A site that mixes exposed hydrophobic side chains with charged ones poses an awkward chemical problem. A binder gains by covering the greasy patches, but any polar group it covers along the way loses water and needs a new partner. The site considered here, a set of strands and loops on an N-acetyltransferase from Micrococcales, had this mixed character, and the binder was an antibody Fv. Every structure described, like every gain, loss or lack of change, was estimated by computation rather than measured.

Target sequence: MSTDTTGVQISNHAAESRYVATLDGHPVGTAAYERSDGSITFTHTVVDPGVEGHGVGSTLIRYALDDAREQHLAVVPQCEFVAALIEDHPEYKALTA

Starting Fv: VH: QVQLKQSGAELMKPGASVKISCKATGYTFTDAAMEWVKQRPGHGLEWIGEIWIRLGEINYNEKFKGKATLTADTSSNTAYMQLSSLTSEDSAVYYCARRPLRRIGDELLVKMDFWGQGTSVTVSS VL: DIQLTQSPASLSASVGETVTITCRASGNVKNYLAWYQQKQGKSPQLLVYNANNLFDGVPSRFSGSGSGTQYSLKINSLQPEDFGNYYCQHLYKLPYTFGGGTKLELK

Predicted structure:
């Protein structure tokens, strides 16, 4: 299921171990991860510079964290962007414990 | 000044593989996707696929899956397309073209603005 | 796949005339429509993107219009350098298909 905030759609490309954000079908962001049993480690987040300042990164990571919470996964925020977002959104802090 | 310089013409035998290069200068290589296009006389232009180097995304026209493989090397600012199992149907001019995007307000601007000079591939029958 | 049908396939015109080339899509391409000029032996060159945005350095006698499934390229007051082939392309849903082309010839 994708979320359409400002036209951004997000899906989990599990075969490539990343979440992908698109605008009208064009990839504009990715959040790479590594899965372990019961946990997901977010390793790095990339946003196209042509869409910076439009909430793509935060929309992408919130989607991914919500998806991890629904799957009952512990989150390891190795990526600085993900770590910073969790710090600003206390509803996600329990996932890292 | 944006420039895309492609490798030279190739004369190939059926069943072989060829790798075409597209060296980018004049912009930040990872800030745009690289698109690949085939042109045969009488068949117009066909979109082969794209590689978005920064994001690690590759999209192929289904018609070219298994035929074309797109890669890029950020240390040399060069995109590559490999064509495998060549047949006479692969004889064509192949272009690379960069595709930046930019969101302005509610609009997403998308263009294939600068093209390489083309690489002629001829497969003997 | 979204198919693009260009018309006419060929067109003869004189210097100074105004011509219009059309591109019809089999599905909505949401203004992700580009126009290219290609001279013999050269790569395509971008003229218009996003249906109506004139690319930098392209003369103002070129203009694009349209929406949804119907798009046009207009060339006012043709110049000798405008003769050649013209293609539309959509950049919406994969694959990013091209129109069949329009050959613009000097009458």
């Amino acid at each position: 299921m994708s979320t359409d905030t400002t036209g951004v759609q997000i899906s989990n490309h599990a075969a490539e171990s990343r979440y992908v954000a698109t605008l009208d079908g064009h990839p504009v962001g990715t959040a790479a991860y590594e899965r372990s049993d019961g946990s997901i480690t977010f390793t790095h987040t990339v946003v196209d510079p042509g869409v910076e300042g439009h909430g793509v990164g935060s929309t992408l990571i919130r989607y991914a964290l919500d998806d991890a919470r629904e799957q009952h996964l512990a989150v390891v925020p190795q990526c600085e962007f993900v770590a910073a977002l969790i710090e600003d959104h206390p509803e996600y802090k329990a996932l890292t414990a | 000044q944006v420039q895309l310089k492609q490798s030279g013409a190739e004369l190939m035998k059926p069943g072989a593989s060829v790798k075409i290069s597209c060296k980018a200068t004049g912009y930040t290589f990872t800030d745009a996707a690289m698109e690949w296009v085939k042109q045969r006389p009488g068949h117009g232009l066909e979109w082969i696929g794209e590689i978005w180097i920064r994001l690690g995304e590759i999209n192929y026209n289904e018609k070219f899956k298994g035929k074309a493989t797109l890669t890029a090397d950020t240390s040399s600012n060069t995109a590559y397309m490999q064509l495998s199992s060549l047949t006479s149907e692969d004889s064509a001019v192949y272009y690379c073209a960069r595709r930046p995007l930019r969101r302005i307000g509610d609009e997403l601007l998308v263009k294939m603005d600068f093209w390489g000079q083309g690489t002629s591939v001829t497969v003997s029958s | 796949d979204i198919q693009l049908t260009q018309s006419p396939a060929s067109l003869s015109a004189s210097v100074g005339e105004t011509v219009t080339i059309t591109c019809r899509a089999s599905g909505n391409v949401k203004n992700y429509l580009a126009w290219y000029q290609q001279k013999q032996g050269k790569s395509p060159q971008l003229l218009v993107y996003n249906a109506n945005n004139l690319f930098d350095g392209v003369p103002s006698r070129f203009s694009g219009s349209g929406s949804g499934t119907q798009y046009s390229l207009k060339i006012n007051s043709l110049q000798p350098e405008d003769f050649g082939n013209y293609y539309c392309q959509h950049l919406y849903k994969l694959p990013y298909t091209f129109g069949g082309g329009t050959k613009l010839e000097l009458k």

Numbering runs sequentially along each chain. Binder residues carry H: for the heavy chain or L: for the light, while unprefixed residues belong to the target, so H26 is a target histidine.

At the start, CDR-H2 lay against the strands, with H:L55 on P27, V28, G29 and V46. CDR-H3 reached L23, H26 and the region from D48 to H54, while the light chain met D24 and H26. Each variant was built on the working design, meaning the best so far, and compared with it.

The pair H:E57F and H:I58T, in CDR-H2, was predicted to diminish binding sharply. The glutamate had formed a salt bridge with R18 and touched P27, whereas the phenylalanine lay against T30, A32 and V46. H:T58 gained a backbone hydrogen bond to R18, but H:D31 left P49 and H:R54 left V46. This suggested an unfavorable shift in the pose, attributable to neither mutation alone.

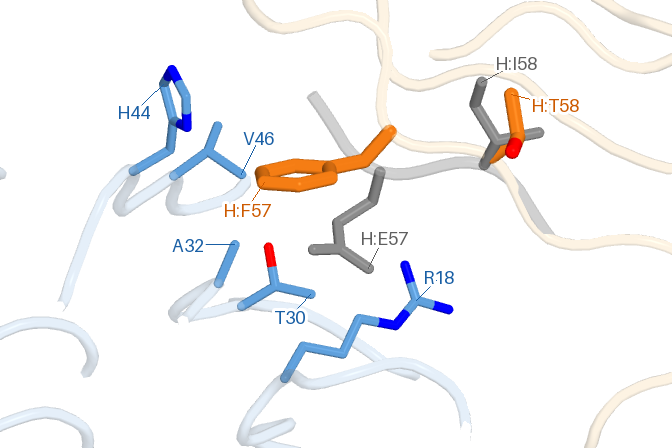
H:E57F and H:I58T near R18, T30, A32 and V46, with the old binder laid onto the new pose, old side chains in gray, new ones in orange and target residues in blue. Here and below, any dashes link polar atoms that lie close in one sampled model; the text goes by what most predictions agree on, which may be fewer bonds.

Combining H:L55W, H:R103N and L:K30R was expected to hurt badly. No reliable pose emerged. The mutations had disturbed three separate contacts: the leucine's seat on the strands, the arginine's hold on T6, G50 and H54, and the lysine's salt bridge with D24. Tryptophan may have been too bulky for the leucine's place, but its effect was not isolated.

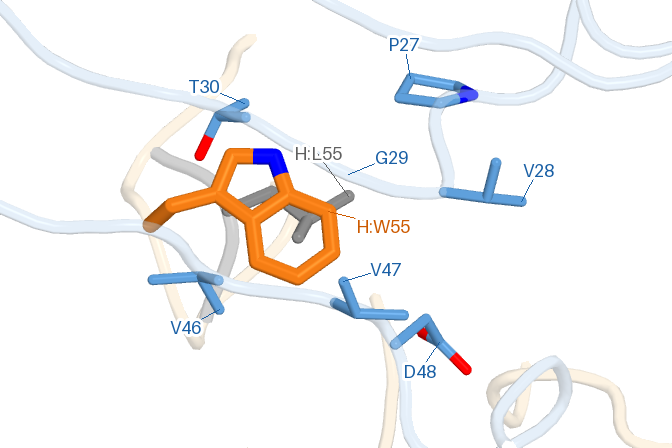
H:L55W beside P27, V28, G29 and V46, with the variant laid onto the earlier pose.

Two CDR-H3 mutations, H:L101E and H:R103G, were predicted to diminish binding greatly. The complex could not be modelled with confidence. H:L101 had rested on V28 and D48, so glutamate plausibly brought like charges together, while glycine removed the side chain lying on H54 and may have loosened the loop.

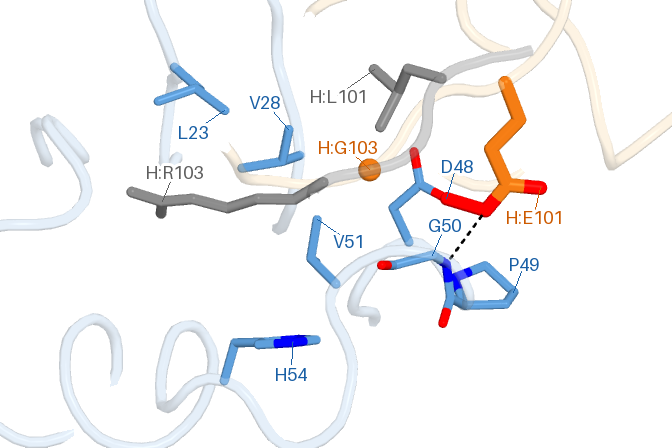
H:L101E and H:R103G with V28, D48, G50 and H54.

On its own, L:Y32A was expected to hurt severely. This CDR-L1 tyrosine had both packed against D24 and hydrogen bonded to it. Alanine could do neither, and the binder's placement became uncertain, suggesting that the tyrosine was an anchor.

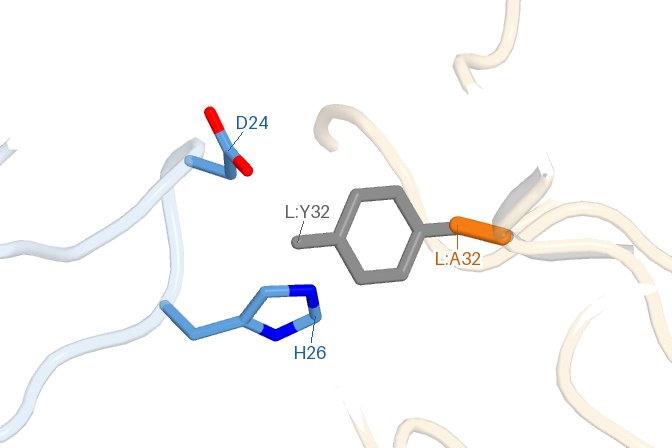
L:Y32A near D24 and H26, with the variant laid onto the earlier pose.

A steep fall in binding was predicted for H:E57R, H:L108T and L:Y96L together. No dependable pose was found. Arginine put a positive charge where glutamate had paired with R18, threonine shortened the side chain covering L23 and H26, and leucine lacked the hydroxyl that L:Y96 could offer H26. Any of these could have contributed.

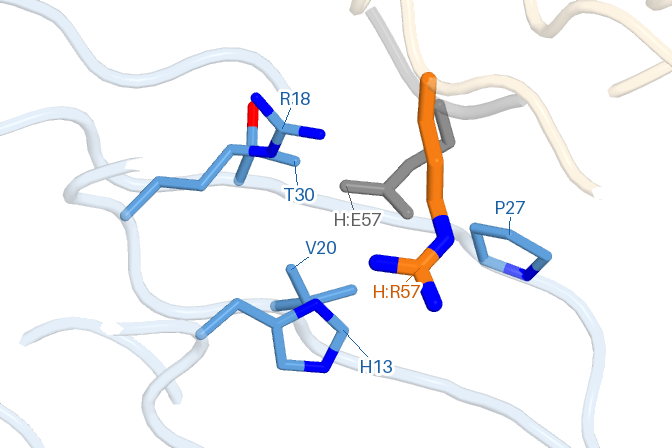
H:E57R near R18, V20 and P27, with the variant laid onto the earlier pose.

The variant with H:G56W and H:V110Q was expected to hurt. Position H:56, previously only grazing R18, gained a backbone hydrogen bond to it, and the glutamine added a hydrogen bond to the valine's former packing on H26. However, H:L101 came away from V28 and D48, and L:Y92 from D24. The new polar contacts apparently did not repay the lost packing.

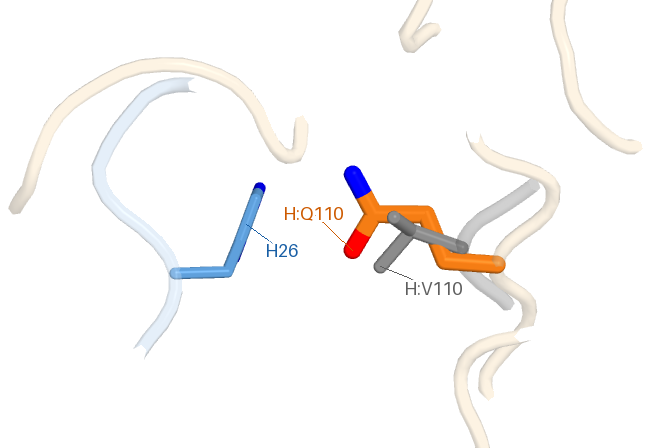
H:V110Q beside H26.

The single mutation H:L101K was predicted to diminish binding drastically. Lysine might have seemed a natural partner for D48, but the leucine had also covered V28, and the variant yielded no trustworthy pose. A likely reading was that this partly enclosed position tolerated charge poorly.

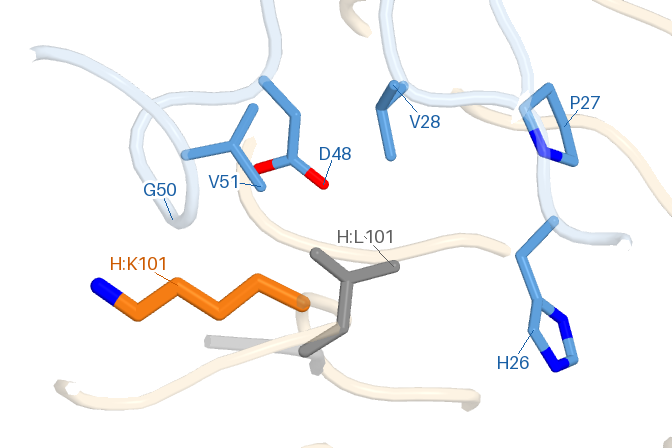
H:L101K with H26, V28 and D48.

L:Y32R was expected to hurt a great deal. Arginine formed a salt bridge with D24 in place of the tyrosine's hydrogen bond and packing, and H:L101 picked up H26. Taken with the alanine result, this suggested that the ring's shape mattered more than a complementary charge, since an exposed salt bridge must compete with water.

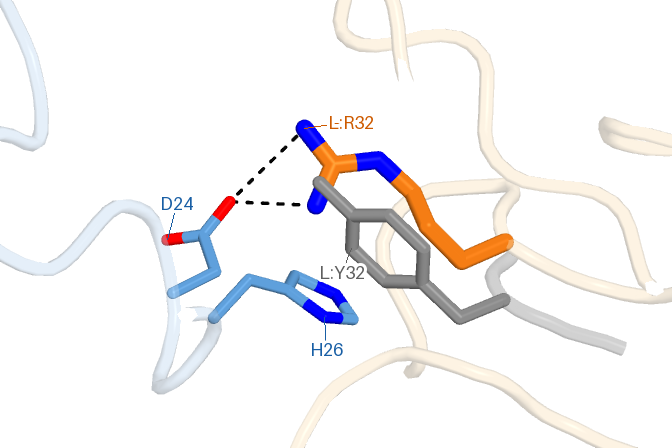
L:Y32R with D24 and H26.

In CDR-H2, H:W52Y was predicted to boost binding. Tyrosine packed on D48 and hydrogen bonded to it, just as tryptophan had, so the contacts did not explain the gain. The smaller ring may simply have fitted more easily. H:W52Y entered the working design.

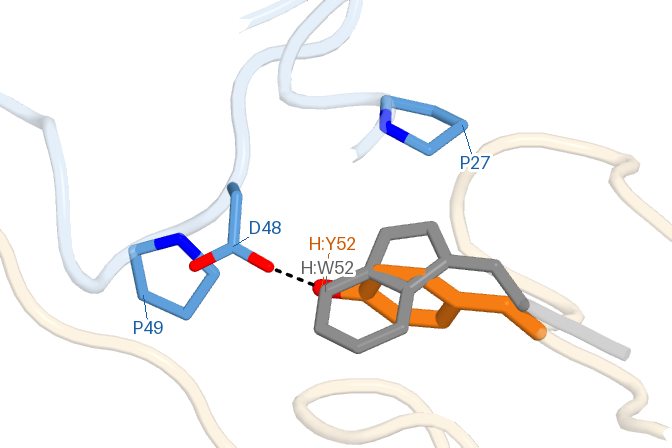
H:W52Y with P27, D48 and P49.

Nearby, H:R54Y was expected to hurt. In the working design, the arginine lay on V46 and P49, hydrogen bonded to the backbone of V47 and formed a salt bridge with E52. Tyrosine kept only V46, while H:Y52 lost D48 and H:G56 lost a backbone bond to R18. Arginine's long, flexible chain and charged tip seemed better suited to this mixed surface.

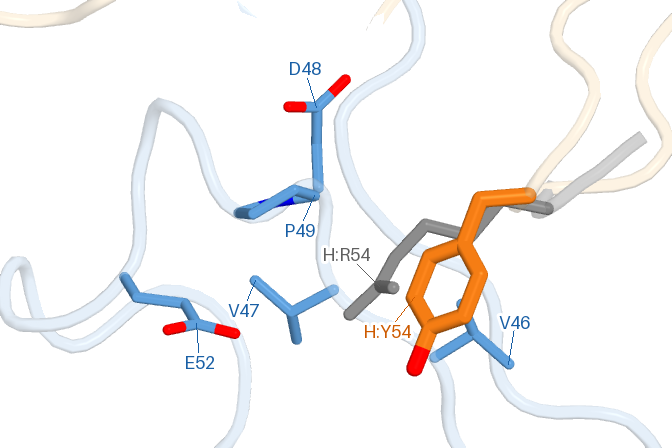
H:R54Y with V46, V47, P49 and E52.

Together, H:R103L and L:L91F were predicted to boost binding. The leucine gave up a hydrogen bond to the backbone of T6 but kept the packing that arginine had by then made on L23, V51 and H54, along with the main-chain bond to G50. That largely nonpolar patch plausibly suited an uncharged side chain. L:F91 retained its backbone bond to H26, H:Y52 traded D48 for H26 and P27, and H:R54 lost its bond to V47. The credit could not be divided, and both mutations were carried forward.

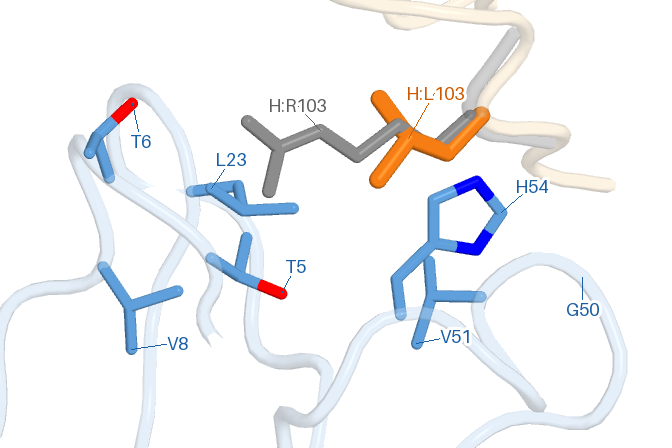
H:R103L with T6, L23, G50, V51 and H54.

Shortening a CDR-H3 side chain with H:L108V was expected to hurt badly. Valine still touched L23 and H26, but H:L103 lost its bond to G50, H:V110 left H26 and H:D31 left P49, although H:L101 regained D48. The shorter, β-branched residue may have changed how the whole loop sat.

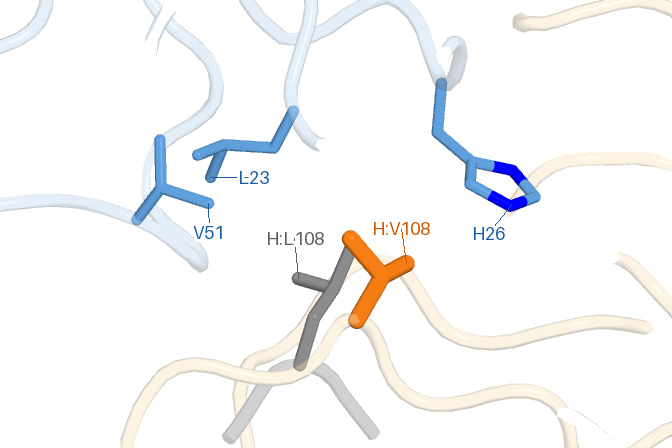
H:L108V with L23, H26 and V51.

For H:R54F, H:L108Y and L:Y32K combined, the prediction was greatly diminished binding. The Fv could not be placed convincingly. Its former contacts at these positions were with V46 and P49, L23 and H26, and D24, respectively. Each position had already resisted another single mutation, so all three may have contributed.

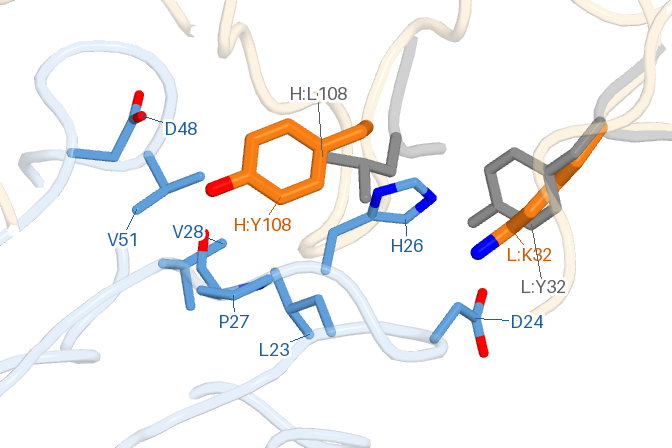
H:L108Y and L:Y32K near L23, D24 and H26, with the variant laid onto the earlier pose.

The triple mutation H:G56E, H:E57F and H:R99L was expected to help. Phenylalanine gave up the salt bridge with R18 and spread over H13, V20 and P27. R18 instead bonded to the backbones of H:E56 and H:L55, and the latter also reached T30. H:L99 made no lasting contact where arginine had only brushed H26, and H:Y52 lost its bond to H26.

All three joined the working design, with no one of them shown to be responsible. H:E57F had earlier lain on a different patch in a much poorer variant, so its value probably depended on its neighbors. Here the new glutamate may have preserved a useful negative charge near R18.

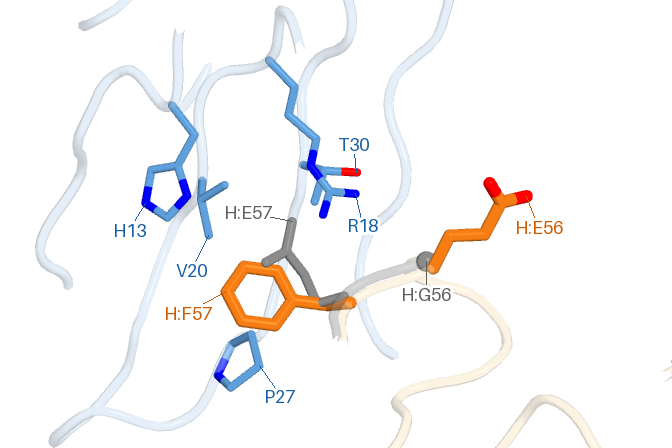
H:G56E and H:E57F with H13, R18, V20 and P27.

H:Y52A, H:L101Y and L:F91T were jointly predicted to diminish binding steeply. Alanine lost the ring's contact with P27. H:Y101 packed on H26, as the leucine had in the working design, and added a hydrogen bond, while L:T91 kept the backbone bond to H26. Removing two aromatic rings may have left gaps, or the new tyrosine may have crowded the interface.

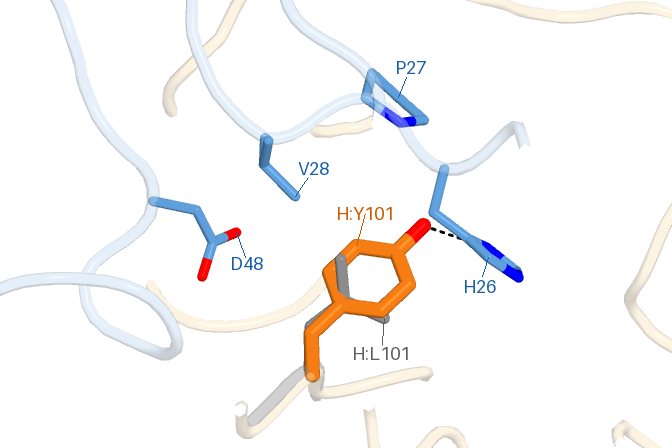
H:L101Y with H26, P27, V28 and D48.

In CDR-H1, H:D31Y was expected to make little difference. Aspartate and tyrosine both rested on P49, which suggested a peripheral contact with little chemical preference. The working design kept its aspartate.

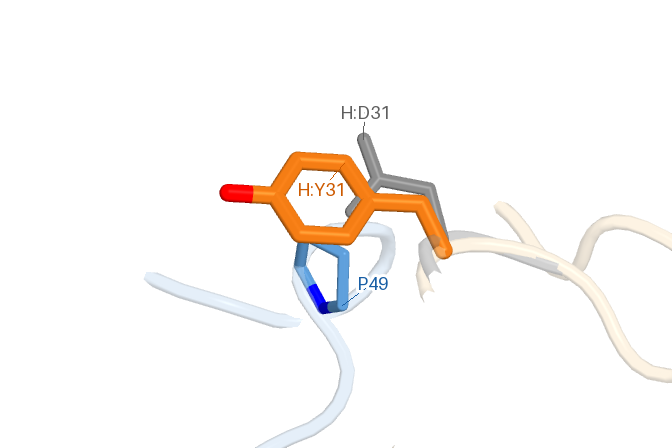
H:D31Y beside P49.

Predicted binding was also about level with H:Y52H. Histidine packed on P27 as tyrosine had, so a modest ring seemed sufficient there. The tyrosine stayed.

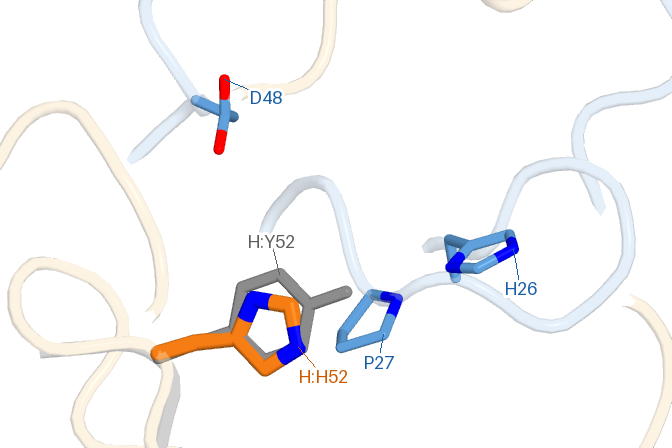
H:Y52H with H26, P27 and D48.

Pairing H:F57I with H:L103Y was expected neither to help nor to hurt appreciably. Isoleucine kept P27 but lost H13 and V20. Tyrosine preserved the packing on L23, V51 and H54 and the bond to G50, though not a backbone bond the leucine had made to H54. Both positions may have been tolerant, or the effects may have cancelled. Neither mutation was kept.

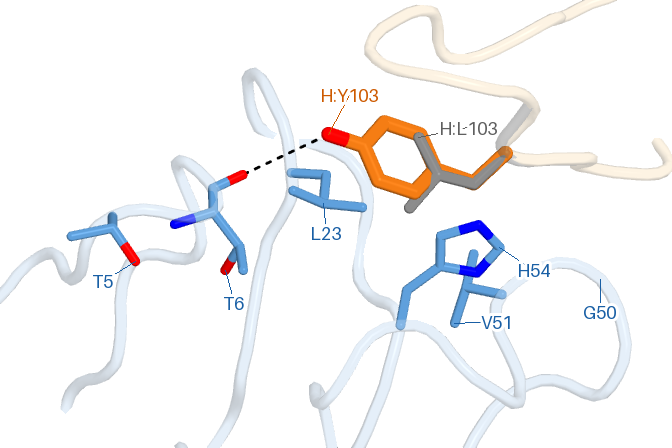
H:L103Y with L23, G50, V51 and H54.

The best design overall therefore carried H:W52Y, H:G56E, H:E57F, H:R99L, H:R103L and L:L91F. It was predicted to bind far better than the starting Fv, with a confidently modelled interface.

Final Fv: VH: QVQLKQSGAELMKPGASVKISCKATGYTFTDAAMEWVKQRPGHGLEWIGEIYIRLEFINYNEKFKGKATLTADTSSNTAYMQLSSLTSEDSAVYYCARLPLRLIGDELLVKMDFWGQGTSVTVSS VL: DIQLTQSPASLSASVGETVTITCRASGNVKNYLAWYQQKQGKSPQLLVYNANNLFDGVPSRFSGSGSGTQYSLKINSLQPEDFGNYYCQHFYKLPYTFGGGTKLELK

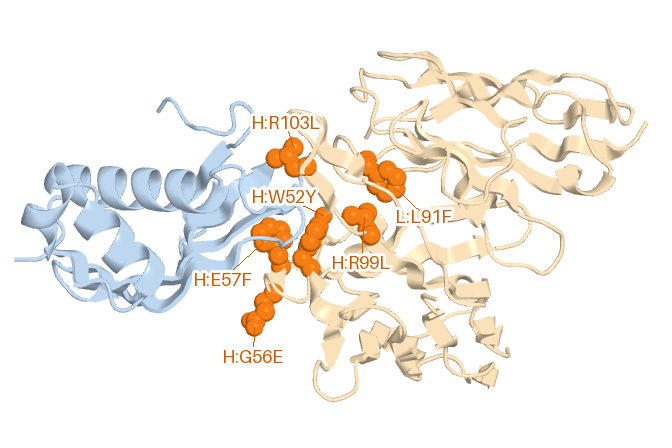
The final complex, with the target in pale blue, the binder in pale orange and side chains that differ from the start as orange spheres.

For this target, the predictions favored close packing around D24 and H26. The clearest preferences came from single mutations: tyrosine at L:32, leucines at H:101 and H:108, and arginine at H:54 against V46 and P49. L:K30 on D24, L:Y96 and H:V110 on H26, and H:L55 on the strands persisted too, although they were never tested alone.

Elsewhere, the predictions favored a tyrosine or histidine ring at H:52 and, on evidence from combined mutations, uncharged bulk at H:57 over P27 and at H:103 over L23, V51 and H54. The best design also had phenylalanine at L:91 and satisfied R18, H26 and G50 with backbone hydrogen bonds, while H:31 appeared permissive. The changes to avoid were charge at H:101, loss of the ring at L:32, shortening H:108, an aromatic at H:54, and new polar contacts bought at the cost of existing packing.